A helical binder that lies across the face of a β-sheet has to fit a surface of mixed chemistry. The site on bacterial S-adenosylmethionine decarboxylase proenzyme posed this problem, with aliphatic side chains and aromatic rings interspersed among histidines and charged groups. Covering nonpolar surface generally favors association, but any polar group covered along with it loses water and needs a new partner.

The target had this sequence: MEHLGRHLILEYWEATNLDNPELTERALTEAALAGGATLLSVRTHQFAPQGVSGVAIIAESHISIHTWPEYNYAAVDIFTCGDRVDPHKMDEVLSRYFRPKRKNITEMLRGLRMEDEVGEDVTADLPEIAAVEAGQL

The binder, a 64-residue minibinder, began as: NKEEKIEEYEKSRLEQFEEFIETLREEAEEYMSEKELEFYDDALITFAIDFGSYFEFIEKKLSN

Structure prediction before any mutation:
């Protein structure tokens, strides 16, 4: 385990249920729990005339969502630390609530370490988390 | 009659969001320690930066 954190950048297109703060709060709560996070608080705000922003604060960092019902679009960002929390499971739960027909997903890893370099450029090697867990976790 | 009343029906989503963030921060100050607030502030800042970036993107789409 050679990284300190993850950032999943999610765009939900052709999504539904985007103007319901109570549902959004439930979605964030269930997503945090399903990903194995320790949930500290959830807050949502419904905009006039429509749209919701929500944030779930977790011990591992946070989950945010911003919706634009007028475009059937939601921007979701999942920030986690450590290997025990699984942001992809959080995405799965949120997707069941908002049912996007199309998603864009980008994952960034933070704090990668490279032992071959001595004080040089630690960004010489790239993140490569996917291949290893392919038969394991 | 050109009152230019701030167009309250036009209170932008950005203005509404900024008020939401202020409310969250003020509430947290009543109950959180300085260490907890530090953590909370980092999350709120990121939440606000993300909102601002997406909001600007969407606004450009509306211009044509």
């Amino acid at each position: 385990m050679e990284h300190l954190g993850r950032h999943l950048i999610l765009e939900y297109w052709e999504a539904t249920n985007l103007d319901n703060p109570e549902l959004t709060e439930r979605a964030l709560t269930e997503a945090a729990l399903a990903g194995g996070a320790t949930l500290l608080s959830v807050r949502t705000h419904q905009f006039a005339p429509q749209g919701v922003s929500g944030v779930a604060i977790i011990a591992e960092s946070h989950i945010s969502i911003h919706t634009w019902p007028e475009y059937n679009y939601a921007a979701v960002d999942i920030f986690t630390c450590g290997d025990r929390v699984d942001p992809h499971k959080m995405d799965e739960v949120l997707s069941r609530y908002f049912r996007p027909k199309r998603k864009n997903i980008t994952e960034m890893l933070r704090g990668l370490r490279m032992e071959d370099e001595v004080g040089e450029d630690v960004t010489a090697d790239l993140p490569e988390i996917a291949a290893v867990e392919a038969g394991q976790l | 009659n050109k009152e230019e009343k701030i167009e309250e029906y036009e209170k932008s989503r950005l203005e509404q969001f900024e008020e939401f963030i202020e409310t969250l921060r003020e509430e947290a100050e009543e109950y959180m320690s300085e260490k907890e607030l530090e953590f909370y502030d980092d999350a709120l800042i990121t939440f606000a930066i993300d909102f601002g970036s997406y909001f600007e993107f969407i606004e450009k789409k509306l211009s044509n």

All structures and effects described here were predicted by computation and assessed at the interface, rather than measured. The binder met the target through its second and third helices. Each step altered the baseline, meaning the best design up to that point.

Step 1 changed F to Y at position 47, in the binder's third helix, where the phenyl ring lay against target S53, G54, V55, S64 and H66. The predicted binding was a regression from the baseline. The tyrosine formed a hydrogen bond to the backbone of target G54 and kept S64 and H66, but no longer packed against S53, G54 or V55. Binder Q16 and F39 also lost contacts. Accommodating the hydroxyl probably cost more in packing than the bond repaid.

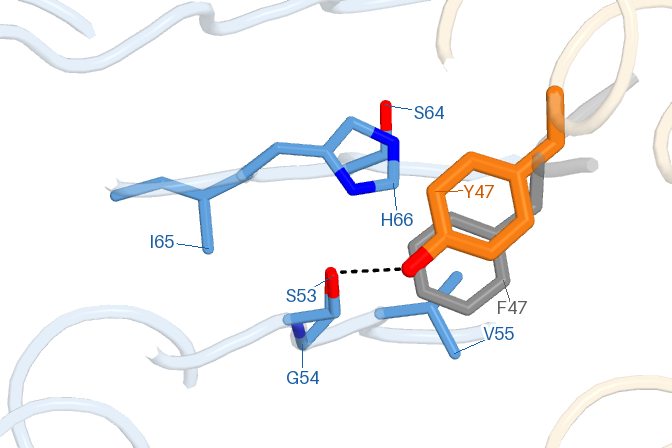
F to Y at position 47 near target S53, G54, V55, S64 and H66, with the old side chain in gray, the new one in orange and target residues in blue. Throughout, dashed lines are the polar contacts of just the one model drawn; the text counts only contacts that most of the models share.

Step 2 changed K to R at position 61, a third-helix residue with no lasting contact with the target. The computed strength of binding held steady, and the lysine stayed. The arginine found no partner either, as might be expected of a like-for-like exchange outside the interface. Elsewhere, binder R13 gained a hydrogen bond to the backbone of target Q50, without evident benefit.

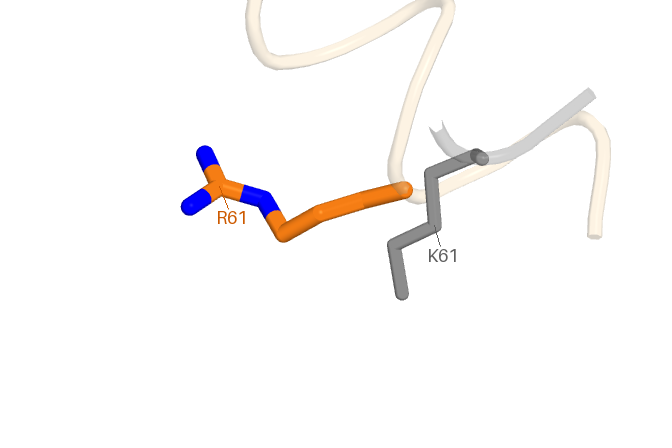
K to R at position 61, with no target residue near enough to be drawn.

Step 3 made two replacements in the second helix, F to N at position 17 and F to R at position 20. The first ring had touched target F47, S53 and H66, and the second R43, T44 and H45. The predicted outcome was a large loss of affinity. The variant could not be placed reliably on the target. Exchanging both rings for polar groups presumably stripped away much of this helix's packing, although their separate contributions could not be distinguished.

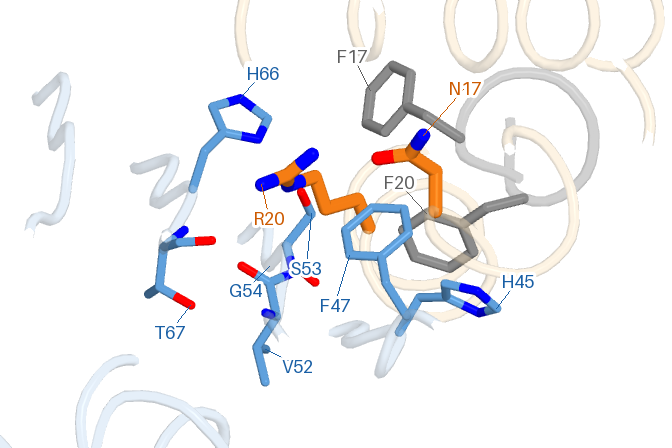
F to N at position 17 and F to R at position 20, superimposed on the baseline's pose near target H45, F47, S53 and H66.

Step 4 changed D to S at position 50 and Y to F at position 54, both in the third helix. The aspartate had pressed against target D77, a like charge, and the tyrosine against W68, Y73 and A75. In the prediction, there was no appreciable change from the baseline, which was retained. The serine formed a hydrogen bond to D77, while the phenylalanine kept W68 and Y73 but lost A75. Relief of repulsion may have been offset by poorer packing, or both effects may have been small.

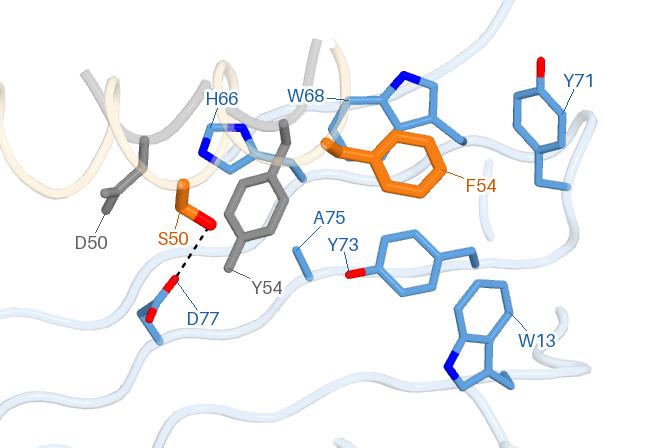
D to S at position 50 and Y to F at position 54, near target W68, Y73, A75 and D77.

Step 5 changed R to Q at position 13, in the second helix, and F to M at position 47. The arginine had packed against target F47 and W68 and bonded to the backbone of T67, while the phenylalanine covered the strand surface around target V55. The modelled strength of binding fell. The glutamine only grazed its neighbors, the methionine retained just V55 and S64, and binder F17 lost target S53 and H66. Either replacement could have been responsible, since both gave up contacts.

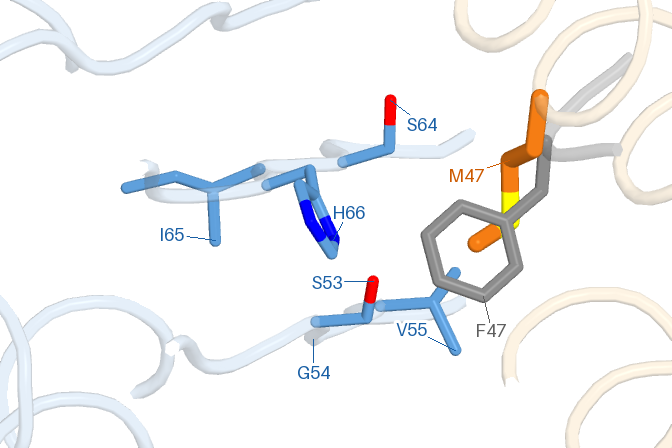
F to M at position 47, near target S53, V55, S64 and H66.

Step 6 changed F to R at position 17 alone, removing the ring that rested on target F47, S53 and H66. A large loss of affinity was predicted, and no dependable binding arrangement emerged. This isolated binder F17 as a sensitive position. A flexible, charged side chain was probably a poor substitute for a flat nonpolar one among the target's rings.

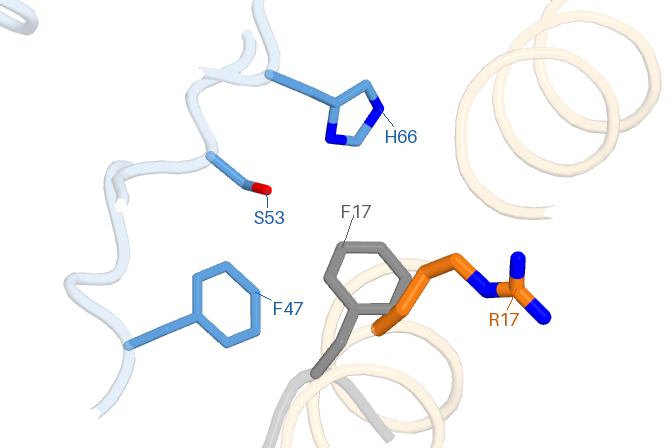
F to R at position 17, beside target F47, S53 and H66.

Step 7 changed F to A at position 39 and Y to N at position 40, early in the third helix. Both rings had touched target I57, and the phenylalanine also reached I58, A59 and S61. The computed result was a severe regression from the baseline, with the binder's placement left uncertain. The shorter side chains presumably left I57 uncovered, though the paired change did not reveal which ring mattered more.

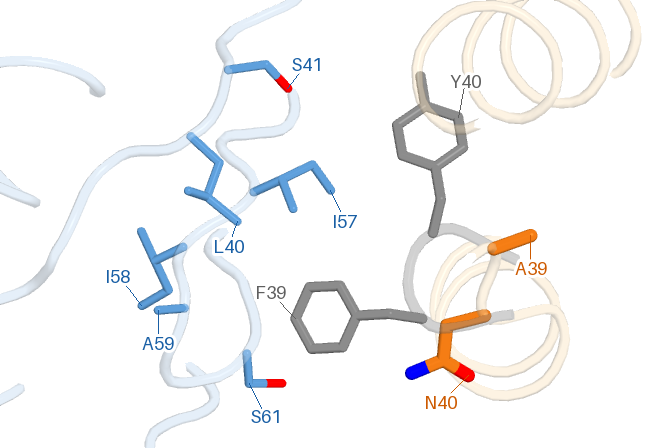
F to A at position 39 and Y to N at position 40, superimposed on the baseline's pose near target I57, I58, A59 and S61.

Step 8 changed F to T at position 51, where the third helix packed against target H66. The expected strength of binding declined. The threonine still touched H66 and added a hydrogen bond to it, but binder Q16, F39 and F47 each lost some packing. The larger ring may have supported the fit of the surrounding interface in a way that a small polar group could not.

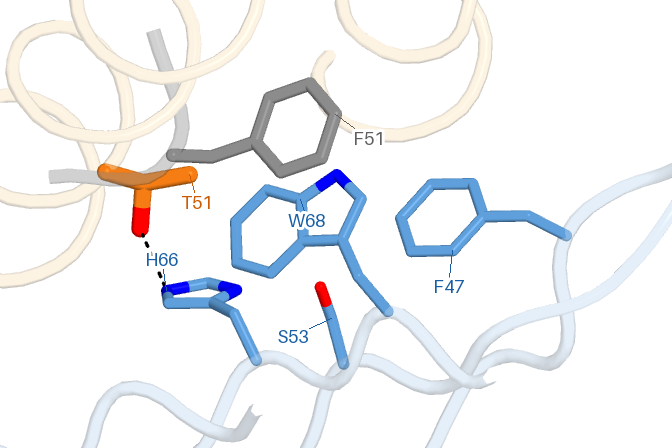
F to T at position 51, near target F47, S53, H66 and W68.

Step 9 changed D to T at position 50 and F to N at position 55. The aspartate still faced target D77, and the phenylalanine, also in the third helix, only brushed W68. The predicted outcome was a gain of affinity, and both replacements entered the baseline. The threonine packed against D77 without repelling it, while the asparagine remained marginal to W68. Removing the like charge was a plausible cause, but neither replacement was tested alone, and its removal in step 4 had brought no net gain.

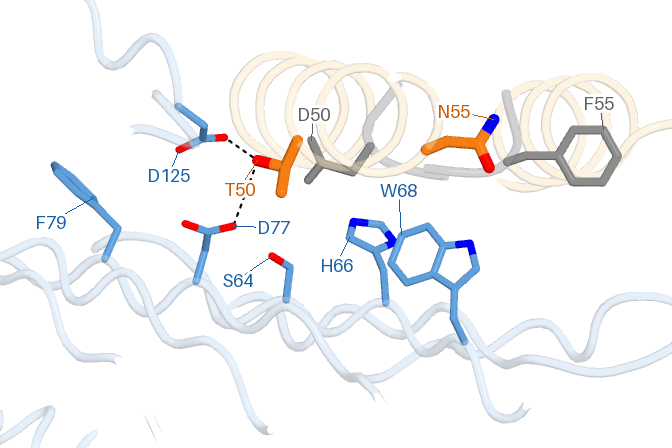
D to T at position 50 and F to N at position 55, near target H66, W68, D77 and F79.

Step 10 changed T to L at position 46 and T to Y at position 50. These third-helix threonines had touched target H62 and D77, respectively. The variant was predicted to fall behind the baseline. The leucine reached F79 as well as H62, and the tyrosine packed against H7, I9 and D77, with a hydrogen bond to H7. The added contacts did not explain the decline, although one or both larger side chains may have fitted with some strain.

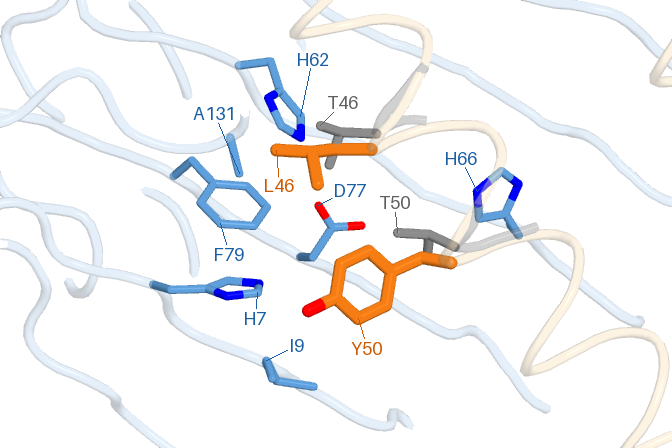
T to L at position 46 and T to Y at position 50, near target H7, I9, H62, D77 and F79.

Step 11 changed A to V at position 43, where a third-helix methyl group met target H62. The computed strength of binding grew, and the valine was carried forward. It kept H62 and reached I57, probably filling a small nonpolar gap. Further along the helix, binder Y54 gained packing with target D77 and binder F57 with target W13, suggesting that the whole helix had settled a little differently.

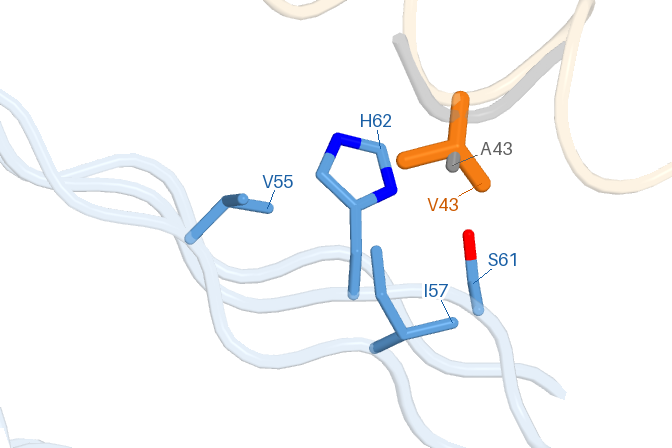
A to V at position 43, among target V55, I57, S61 and H62.

Step 12 changed R to K at position 13. In this baseline the arginine packed against target F47 and W68, bonded to the backbones of Q50 and T67, and formed a salt bridge with E70. No clear change in affinity was predicted, so the arginine remained. The lysine preserved the packing and the bond to T67, while losing the links to Q50 and E70. Those links apparently added little, perhaps because water competed for them.

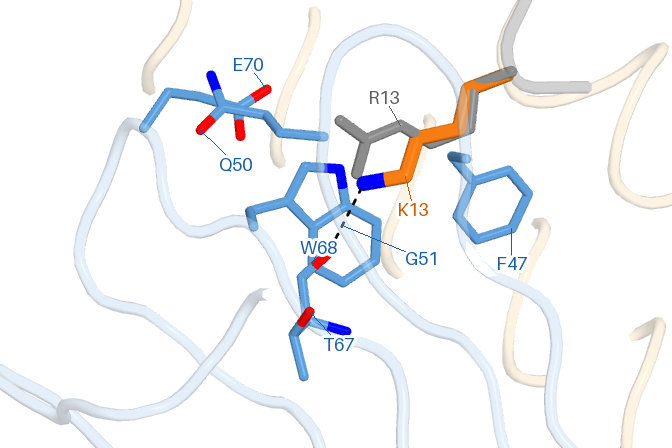
R to K at position 13, near target F47, Q50, T67, W68 and E70.

Step 13 changed I to V at position 58, late in the third helix, against target W68, Y71 and Y73. The modelled binding improved on the baseline, and the replacement was kept. The valine touched the same rings, while binder L62 gained target Y73 and binder F47 lost target S53. Trimming a methylene group may have let the helix sit more comfortably against this aromatic cluster.

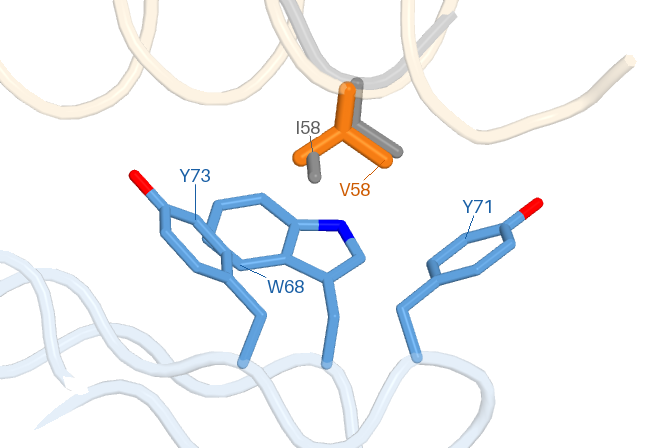
I to V at position 58, facing target W68, Y71 and Y73.

Step 14 changed Y to T at position 9, in the first helix, together with R to K at position 13. The tyrosine had no persistent target contact, and the arginine held the network described in step 12. The predicted strength of binding stayed about the same, and neither replacement was adopted. The threonine also stayed clear of the target, and the lysine again kept F47, W68 and T67 while losing Q50 and E70. Position 9 thus appeared to contribute little.

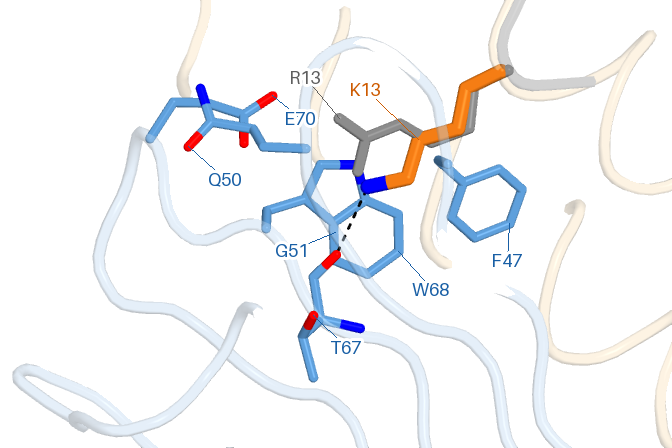
R to K at position 13, with target F47, Q50, T67, W68 and E70 around it.

Step 15 changed F to W at position 57, where the third helix touched target W13 and Y73. The prediction was a loss of affinity. The tryptophan had the same partners, and binder F51 even gained target F47, so the contacts offered no explanation. The broader indole may simply have fitted less well.

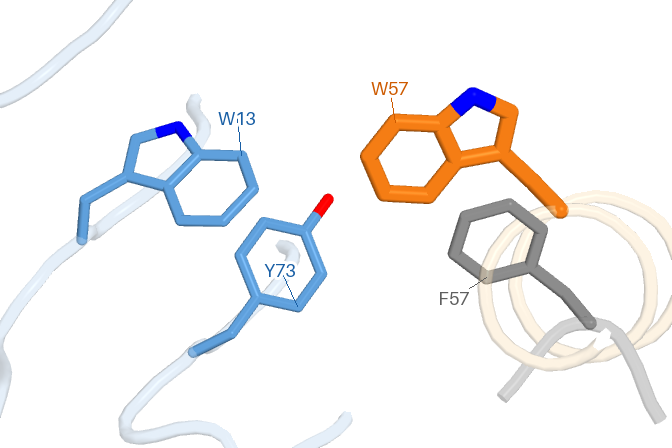
F to W at position 57, beside target W13 and Y73.

Step 16 changed V to L at position 58, again facing target W68, Y71 and Y73. The computed binding fell far below the baseline. The leucine still met these rings, but binder Y54 lost its packing against target H66 and D77 and its hydrogen bond to D77. Leucine has the same volume as the original isoleucine but branches farther from the backbone, so shape as well as size probably mattered, with the outlying bulk disturbing the preceding helical turn.

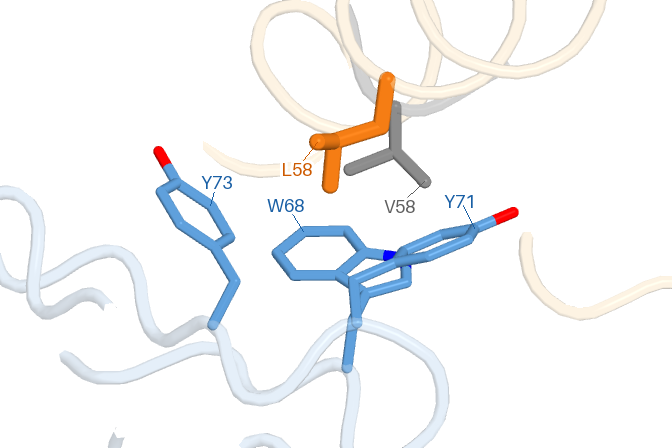
V to L at position 58, facing target W68, Y71 and Y73.

Step 17 changed F to W at position 39, whose ring now lay against target I57 and S61. The expected strength of binding was essentially unchanged, and the phenylalanine stayed. The tryptophan kept I57 and exchanged S61 for L40. This edge of the site apparently had room for a larger ring but offered no reward for it.

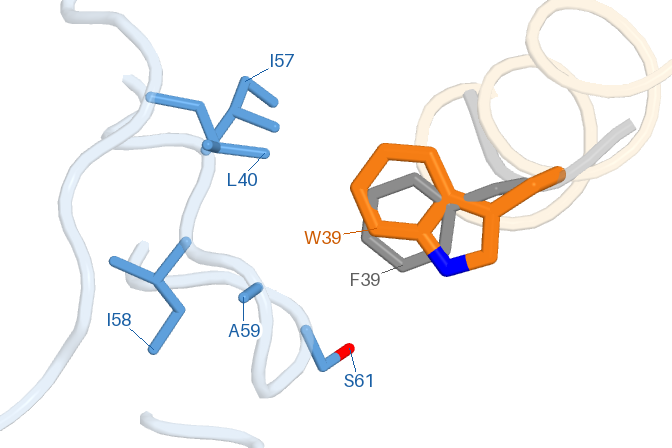
F to W at position 39, near target L40, I57, A59 and S61.

The best design was the one reached in step 13, with A to V at position 43, D to T at position 50, F to N at position 55 and I to V at position 58. It was predicted to bind far better than the starting design, and its interface was modelled with confidence.

Its sequence was: NKEEKIEEYEKSRLEQFEEFIETLREEAEEYMSEKELEFYDDVLITFAITFGSYNEFVEKKLSN

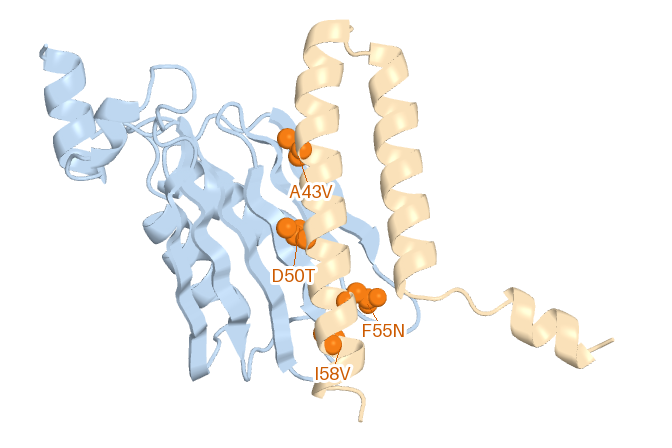
The final complex, with the target in pale blue, the binder in pale orange and the side chains that differ from the start as orange spheres.

The predictions favored an aromatic framework fitted with small branched side chains. Phenylalanine was preferred at binder positions 17, 47 and 51, around target H66, and at position 57, against target W13 and Y73. Rings at positions 20, 39 and 40 also appeared valuable, although they were removed only in pairs. Valine suited position 43, beside target H62, and position 58, against target W68, Y71 and Y73. Position 13 accepted either long, positively charged side chain. Opposite target D77, the favored design had a small neutral threonine at position 50, introduced together with N55, and a hydrogen-bonding tyrosine at position 54.

The predictions argued against replacing the interface rings with small or charged groups, against leucine at position 58 or tryptophan at position 57, and against enlarging positions 46 and 50 together. They also disfavored giving up packing to gain a hydrogen bond, as happened at positions 47 and 51.